Interviewer: The target is a putative protein from Hexamita inflata, possibly just one domain of it: MTVAREFNKHPPKSHAMPDLSKLTLINVARARDASMPVVLVSMHTNSGECRNVAPFYVQLHDRFPRLYFLHISFQPYDEIISNFANIPELMQLNVAHDGSLMFKQFLFLRNTLAIPYMFIFNQNGTIIFEGHPLSKPVEGHLCRLSGQAVLNNTYRSPMRSVSQLKGTGTKGRAGSPLRSMVFK

The starting design is a 68-residue minibinder: MSEEFKEYLNKLMELYDEFLEIRFKKGLNPNEEKYQSPMKKVLDAILNGEDPDEMFKEYKKFLEELRK

The two are predicted to dock like this:
């Protein structure tokens, strides 16, 4: 009886990157070069937490051009498109639709309920970090992968605090339509 | 992955979508244990190869109460 607990303790996790060819790109901010280490981020257009962190994602995208950041949603395609304006920064980021639910399965098999959630892969496609995008170790991992120096000031809170307050405070009004919604 | 495991996992993923809808609409704090524990019980049963049906029923009731 106690032997069954060992079989179930943490079933073997895949440490390998999921098959990105099963994703459909919605927005391309920078094309992937096969040599670029990959960073995957779970996203939901109705998440206030995703909206609050989004300005930080743009900074990472701009700061680390040698890394490929991909923001993935398992929402139905029409829902992603209809609510794209909830997170205006998505127009400056690589965004994919998880139509096959391959990425959603990857999240569940890793027992990950949080959104947003970040996975950093090394050059061999092995996970070296998973957690909240604002976690302290994230900058260090990105710097090491890209060969860039850590900033003198790694403080990030002021940027998030400003964006989060403004974003949530204006949601109750009629939103602007998406400018890129006519794209394929 | 067995067909039974896939079926149970798919069912749980659909219920998770329902939870997300409620959470985002109501602005619930997902870090509270009362929101995480019911789903983890179902997932643990699936991973253990146990019959998860009673835990699915409990999770559905949890979602009904949460929607109120």
């Amino acid at each position: 009886m106690t032997v069954a607990r060992e079989f179930n303790k943490h079933p073997p996790k895949s440490h390998a990157m999921p098959d990105l060819s099963k994703l459909t790109l919605i927005n391309v901010a920078r094309a992937r070069d096969a040599s670029m280490p990959v960073v995957l981020v779970s996203m939901h257009t109705n998440s206030g937490e995703c909206r609050n962190v989004a300005p930080f994602y743009v900074q990472l995208h701009d700061r680390f051009p040698r890394l490929y950041f991909l923001h993935i949603s398992f929402q139905p395609y029409d829902e992603i498109i209809s609510n794209f304006a909830n997170i205006p920064e998505l127009m400056q980021l690589n965004v994919a639709h998880d139509g096959s639910l391959m990425f959603k399965q990857f999240l569940f098999l890793r027992n990950t309920l949080a959104i947003p959630y970040m996975f950093i892969f090394n050059q061999n496609g092995t996970i070296i970090f998973e957690g909240h995008p604002l976690s302290k170790p994230v900058e260090g991992h990105l710097c090491r992968l890209s060969g860039q120096a850590v900033l003198n000031n790694t403080y990030r809170s002021p940027m998030r605090s400003v964006s989060q307050l403004k974003g949530t405070g204006t949601k109750g009004r009629a939103g602007s339509p998406l400018r890129s919604m006519v794209f394929k | 992955m067995s067909e039974e495991f896939k079926e149970y996992l798919n069912k749980l993923m659909e219920l998770y979508d329902e939870f997300l809808e409620i959470r985002f609409k109501k602005g619930l704090n997902p870090n509270e244990e009362k929101y995480q524990s019911p789903m983890k019980k179902v997932l643990d049963a699936i991973l253990n190869g146990e019959d998860p049906d009673e835990m699915f029923k409990e999770y559905k009731k949890f979602l009904e109460e949460l929607r109120k």

How does it sit?

Designer: The structures are computed, and every verdict on binding is a prediction from a modelled interface, not a measurement. On binder helix 1, Phe5, Leu9, Leu12 and Met13 cover the target's Phe108 and Leu109 between them. Binder Tyr16 lies against target Phe74, Phe108 and Leu113, hydrogen-bonding to the Leu113 backbone. Binder Asp17 and Arg23 form salt bridges with target Lys104 and Glu49, respectively. Helix 2 meets the target's loop at Asn111 and Leu113.

Interviewer: What does L47D do, on helix 2?

Designer: Predicted affinity decreases. The leucine grazes target Asn8 and Pro11, whereas the aspartate just brushes Asn111, and the binder shifts. New contacts form with target Phe7 and Asn8, but apparently do not make up for putting a charge here.

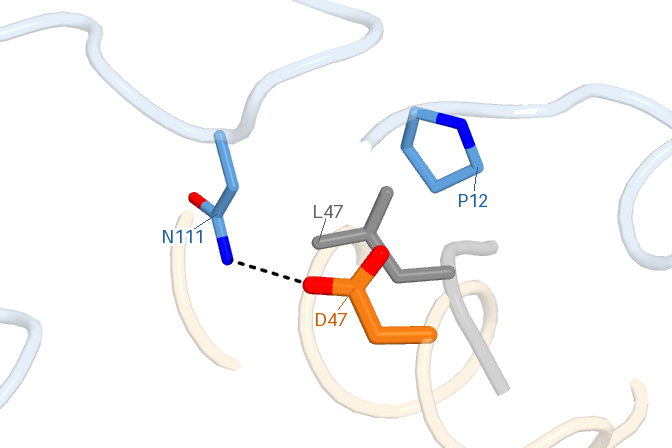
L47D near target Pro12 and Asn111, with the old binder overlaid on the new pose, the old side chain gray, the new orange and target residues blue. In every panel, a dashed line is a polar contact in that particular model; the description keeps to bonds found in a majority of the models.

Interviewer: And L9V+L43I+L47F?

Designer: The modelled interaction gets much weaker, with no reliable placement of the binder. Its Leu9 normally rests on target Phe108 and Leu109, and its Leu43 on Asn111. The replacements are all hydrophobic, so shape may matter, but none can be blamed individually.

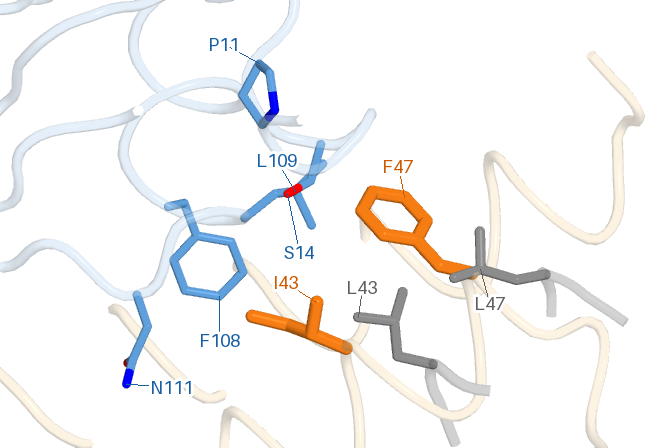
L47F and L43I with target Pro11, Phe108, Leu109 and Asn111.

Interviewer: What about Q36I, also on helix 2?

Designer: Predicted binding is stronger, and this variant becomes the incumbent. Neither side chain keeps steady contact with the target, but binder Lys40 gains a hydrogen bond to the backbone of target Asn111. The effect may be indirect, through how helix 2 settles.

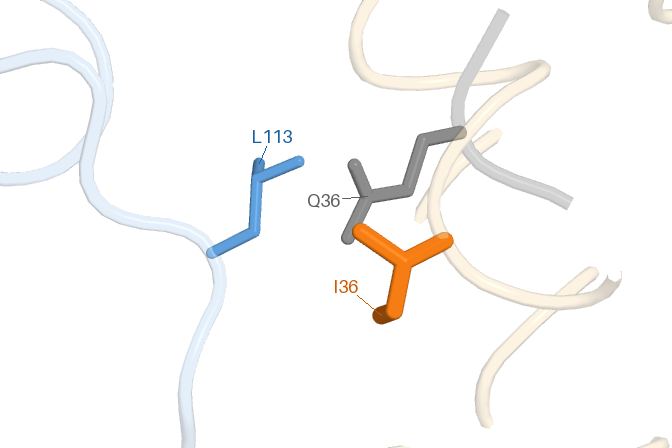
Q36I with target Leu113.

Interviewer: How does L43M fare?

Designer: Computed binding goes down sharply. Methionine touches target Phe108 and Asn111, just as the incumbent's leucine does, but the binder's Lys40 hydrogen bond disappears. Branched leucine may seat the helix better, though the contacts hardly explain so large a drop.

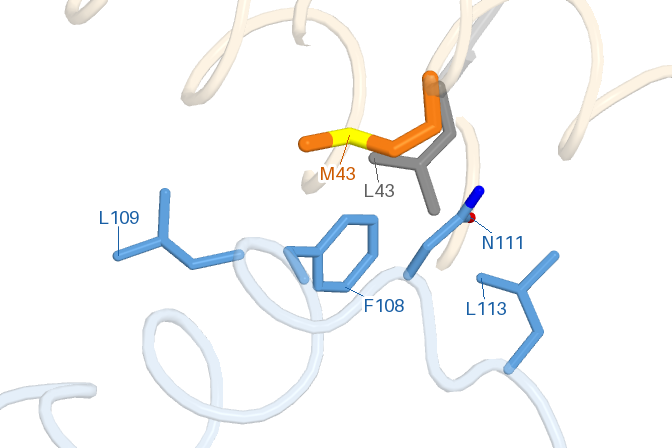
L43M among target Phe108, Leu109, Asn111 and Leu113.

Interviewer: And E64K, on helix 3?

Designer: Predicted affinity is about the same, so the incumbent stays. Neither residue engages the target, which probably explains why reversing the charge is tolerated.

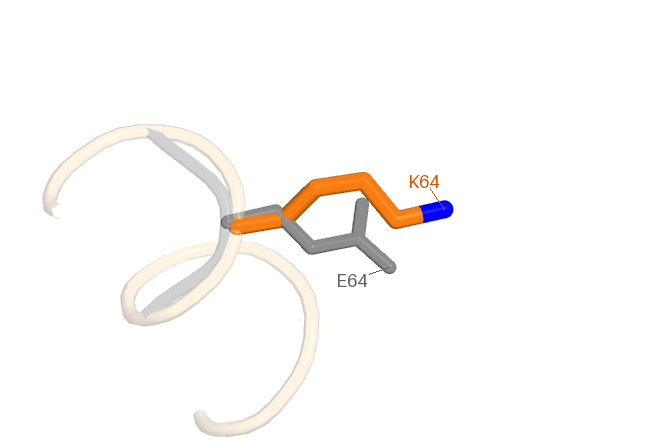
E64K, with no target residue close enough to show.

Interviewer: What happens with F5K, on helix 1?

Designer: It is predicted to destabilize the complex severely. The incumbent's Phe5 lies against target Phe7, His10 and Leu109, while lysine finds no lasting partner. The binder moves, its Leu9 leaves target Phe108, and its Lys40 and Asp44 lose their hydrogen bonds to Asn111. The ring seems to anchor this end.

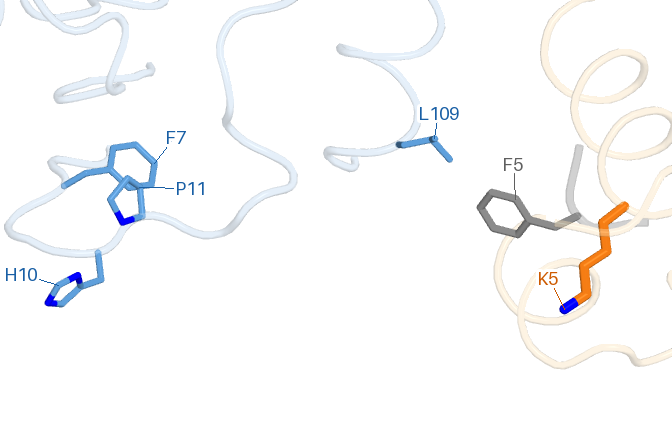
F5K with target Phe7, His10, Pro11 and Leu109.

Interviewer: How about L47N?

Designer: Predicted binding is far weaker. In the incumbent, Leu47 nestles against target Leu109 and Asn111. Asparagine holds neither, the pose changes, and both hydrogen bonds to Asn111 go. Since it is neutral and close to leucine in size, polarity looks like the problem.

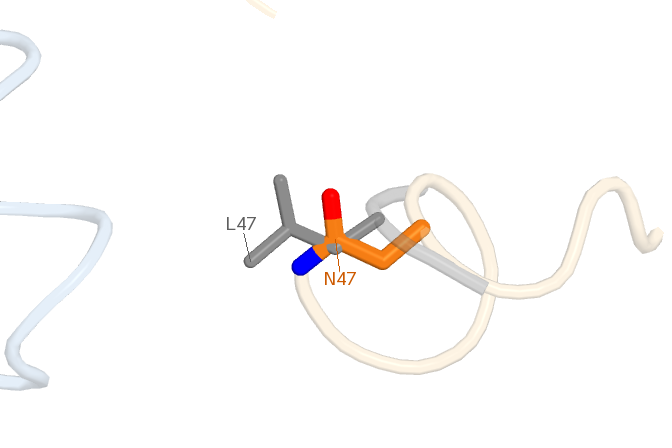
L47N, with the old binder overlaid on the new pose and no target residue near enough to draw.

Interviewer: What comes of M1F+F5P+Y16I?

Designer: Predicted affinity decreases steeply, and no dependable binding arrangement emerges. Binder Met1 only skims target Leu109, but the other substitutions remove two aromatic rings from the interface, and proline can disrupt a helix. Their shares cannot be separated.

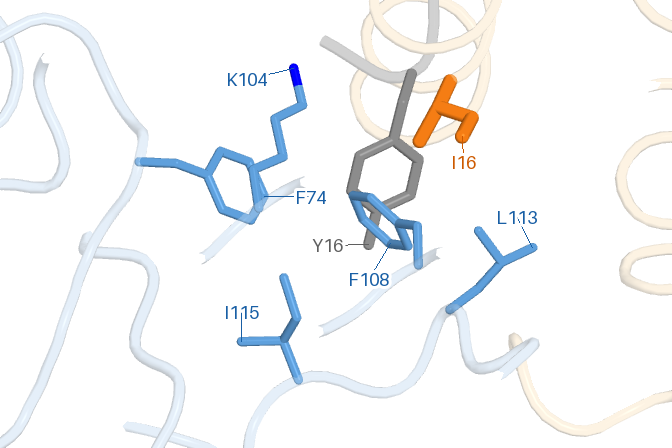
Y16I with target Phe74, Phe108, Leu113 and Ile115.

Interviewer: And F5H?

Designer: The modelled interaction again gets much weaker. Histidine keeps none of phenylalanine's steady contacts with target Phe7, His10 and Leu109, and the binder's Lys40 bond is lost. Taken with lysine, this suggests the site needs a hydrophobic side chain, which a polar ring cannot replace.

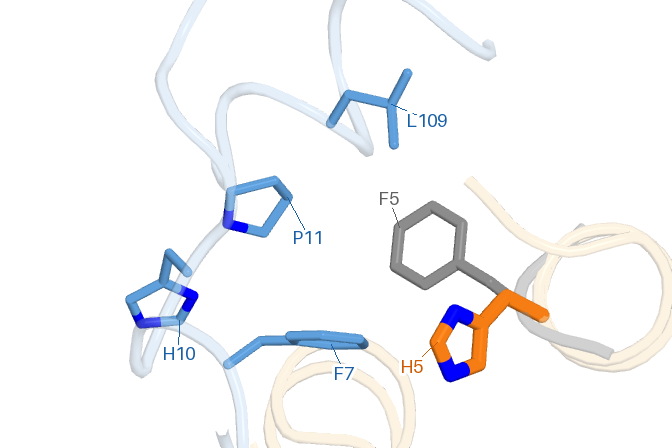
F5H with target Phe7, His10, Pro11 and Leu109.

Interviewer: What does E7K+D51N do?

Designer: Computed binding holds roughly level, and neither substitution is kept. Both binder positions, on helix 1 and in a loop, lack steady target contacts before and after.

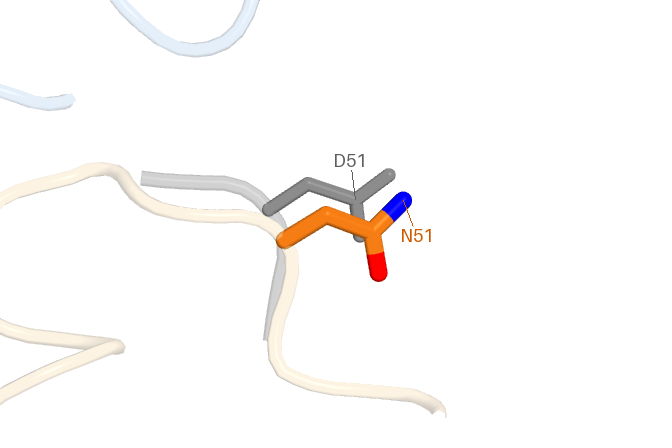
D51N, with no target residue close enough to show.

Interviewer: What about M39F+A45F+L47K, all on helix 2?

Designer: Predicted binding is weaker. Binder Phe39 meets target Phe108 and Leu113 as methionine does, and position 45 stays out of the interface. Lys47 gives up leucine's packing for glancing contacts. The binder shifts, its Phe5 leaves target Leu109, and both hydrogen bonds to Asn111 break. The other polar replacements at 47 make lysine a suspect, without proving it responsible.

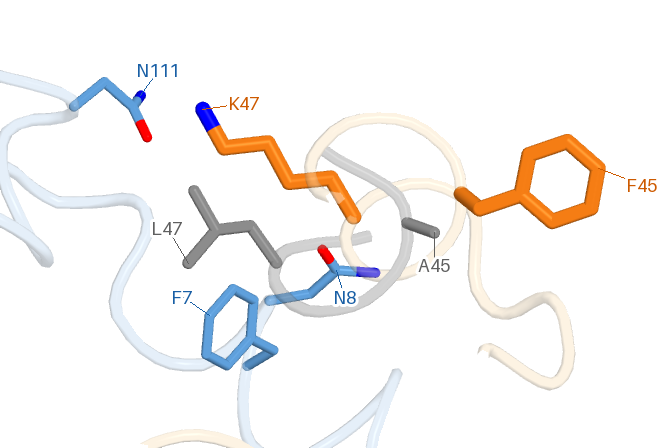
L47K and A45F near target Phe7, Asn8 and Asn111, with the old binder overlaid on the new pose.

Interviewer: And L9K+Y16N+F24Y, on helix 1?

Designer: Computed binding goes down a long way, leaving no trustworthy pose. Binder positions 9 and 16 both normally cover target Phe108, and making them polar plausibly undermines that hydrophobic patch. The effect of Tyr24 cannot be picked out.

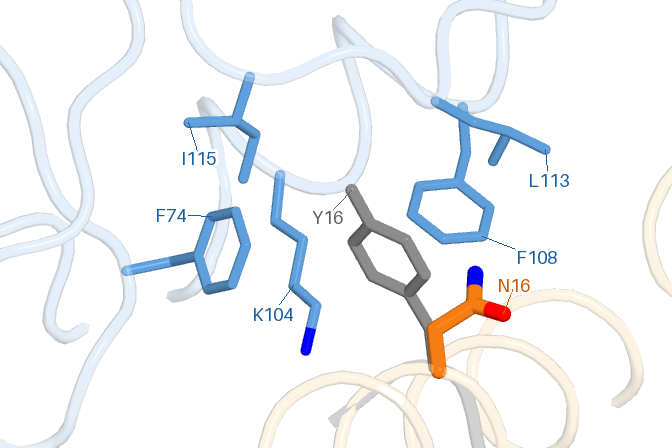
Y16N with target Phe74, Phe108 and Leu113, the variant overlaid on the earlier design's pose.

Interviewer: How does F24Y+L47E+N48G compare?

Designer: Predicted affinity decreases. Binder Tyr24 retains phenylalanine's contacts with target His44, Asn46 and Ser47, and position 48 has no steady partner either way. Glu47 trades target Leu109 and Asn111 for His10, binder Leu43 leaves target Phe108, and the Asn111 hydrogen bonds vanish. Losing Leu47 is again a likely cause, though it is not isolated here.

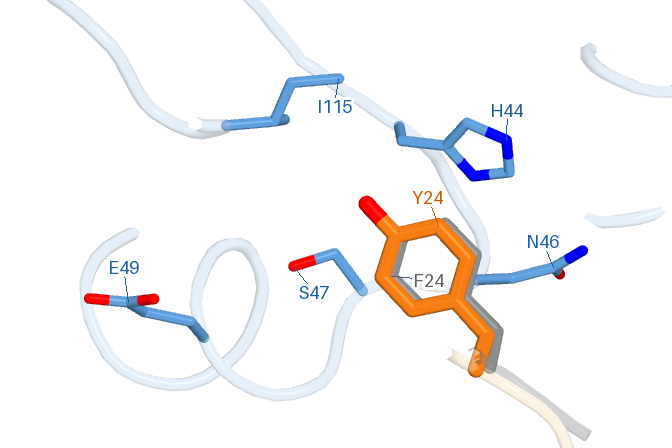
F24Y with target His44, Asn46 and Ser47.

Interviewer: What happens with Y16T?

Designer: The substitution is predicted to destabilize the complex greatly. Threonine reaches only target Phe108, giving up Phe74, Leu113 and the backbone hydrogen bond. The binder shifts and loses its Arg23 salt bridge, its Lys40 bond and Leu43's contact with Phe108. A large ring seems necessary to span this site.

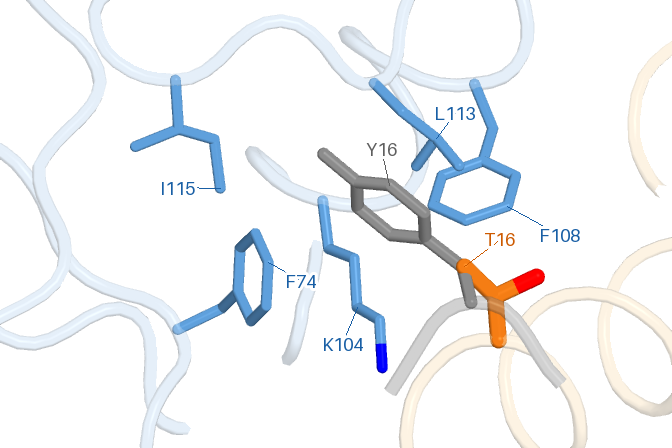
Y16T with target Phe74, Phe108, Leu113 and Ile115.

Interviewer: And R23Q+M39F+D51N?

Designer: The modelled interaction gets much stronger, giving a new incumbent. Binder Gln23 drops the salt bridge to target Glu49, Phe39 keeps methionine's partners Phe108 and Leu113, and Asn51 has no steady contact. Binder Asn31, in a loop, now hydrogen-bonds to target Glu49 and the Ile115 backbone, and rests on Ala114. Removing arginine may let that loop approach, but no substitution can take sole credit. The Lys40 bond is lost too, so it appears dispensable.

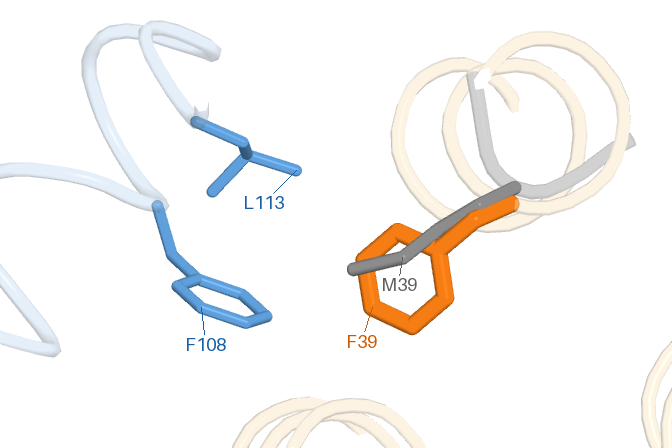
M39F with target Phe108 and Leu113.

Interviewer: What about Y16F+F39L?

Designer: Predicted affinity increases, and this variant takes over as incumbent. Binder Phe16 cannot make tyrosine's hydrogen bond, but keeps target Phe74, Phe108 and Leu113 and adds Ile115. Leu39 only grazes Phe108 and Leu113, and binder Asn31 loses its bond to target Glu49. The rings may fit less tightly with one removed, easing crowding, but the gain belongs to the pair.

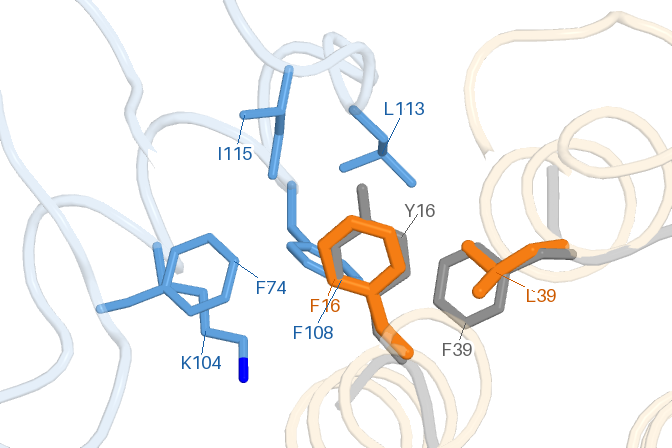
Y16F and F39L with target Phe74, Phe108, Leu113 and Ile115.

Interviewer: And F16Y+N48D?

Designer: Predicted binding is essentially unchanged, so the incumbent stands. Binder Tyr16 regains the backbone bond to target Leu113 and loses Ile115, while binder Asp48 newly touches and hydrogen-bonds to target His10. Either ring seems acceptable at 16, although the two substitutions could offset each other.

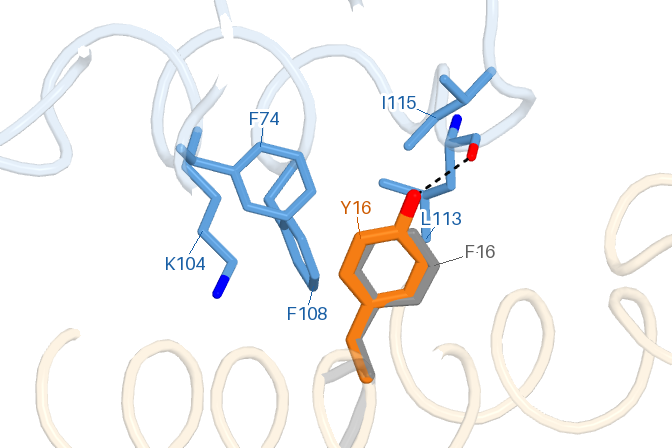
F16Y with target Phe74, Phe108, Leu113 and Ile115.

Interviewer: What does N48G do?

Designer: Computed binding stays about where it is, and glycine is not adopted. It brushes target Lys9, where asparagine has no steady contact. Binder Leu9 picks up target Gln105 and binder Asn31 regains Glu49, without a clear benefit.

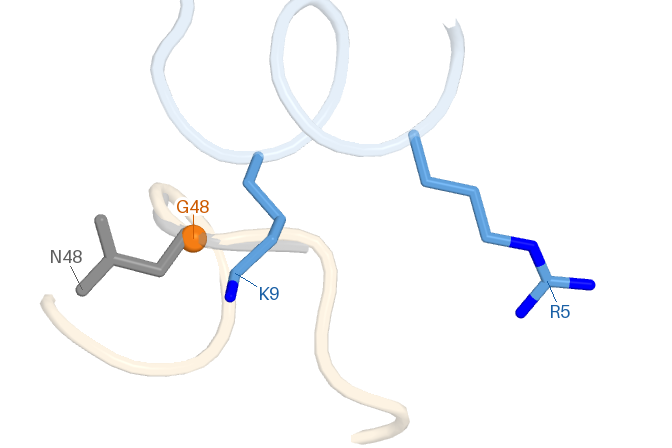
N48G with target Arg5 and Lys9.

Interviewer: Which design comes out best?

Designer: The one carrying Y16F+R23Q+Q36I+M39L+D51N relative to the start. Its predicted binding is far stronger, and its interface is modelled with confidence. Its sequence is: MSEEFKEYLNKLMELFDEFLEIQFKKGLNPNEEKYISPLKKVLDAILNGENPDEMFKEYKKFLEELRK

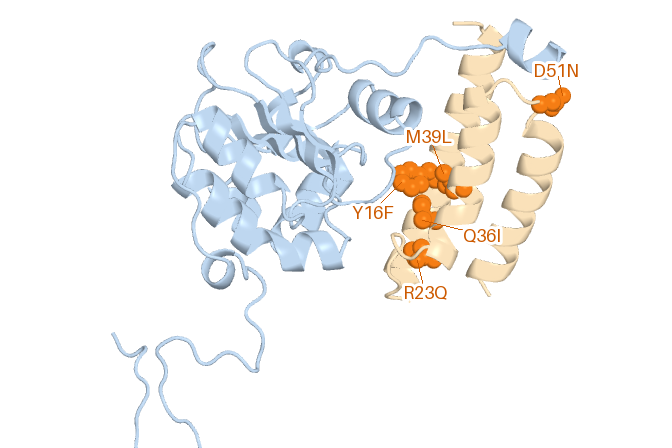
The whole final complex, with the target pale blue, the binder pale orange and side chains that differ from the start as orange spheres.

Interviewer: So what does this target want from a binder?

Designer: The predictions favor hydrophobic cover for target Phe108 and Leu109, supplied by binder Phe5, Leu9, Leu12, Met13, Leu43 and Leu47. They also favor phenylalanine or tyrosine at binder position 16, spanning target Phe74, Phe108 and Leu113, and isoleucine over glutamine at 36.

Around that core, the best model has binder Leu20 on target Phe74, and binder Phe24 on target His44, Asn46 and Ser47. Binder Asp17, Asn29, Asn31 and Asp44 make polar contacts with target Lys104, Glu49, the Ile115 backbone and Asn111, respectively, though none is varied here.

The predictions argue against polar or charged residues at binder positions 5 and 47, a small side chain at 16, and methionine at 43. They leave more freedom at 7, 48, 51 and 64, and suggest that an individual salt bridge or hydrogen bond can be given up while the hydrophobic core stays seated.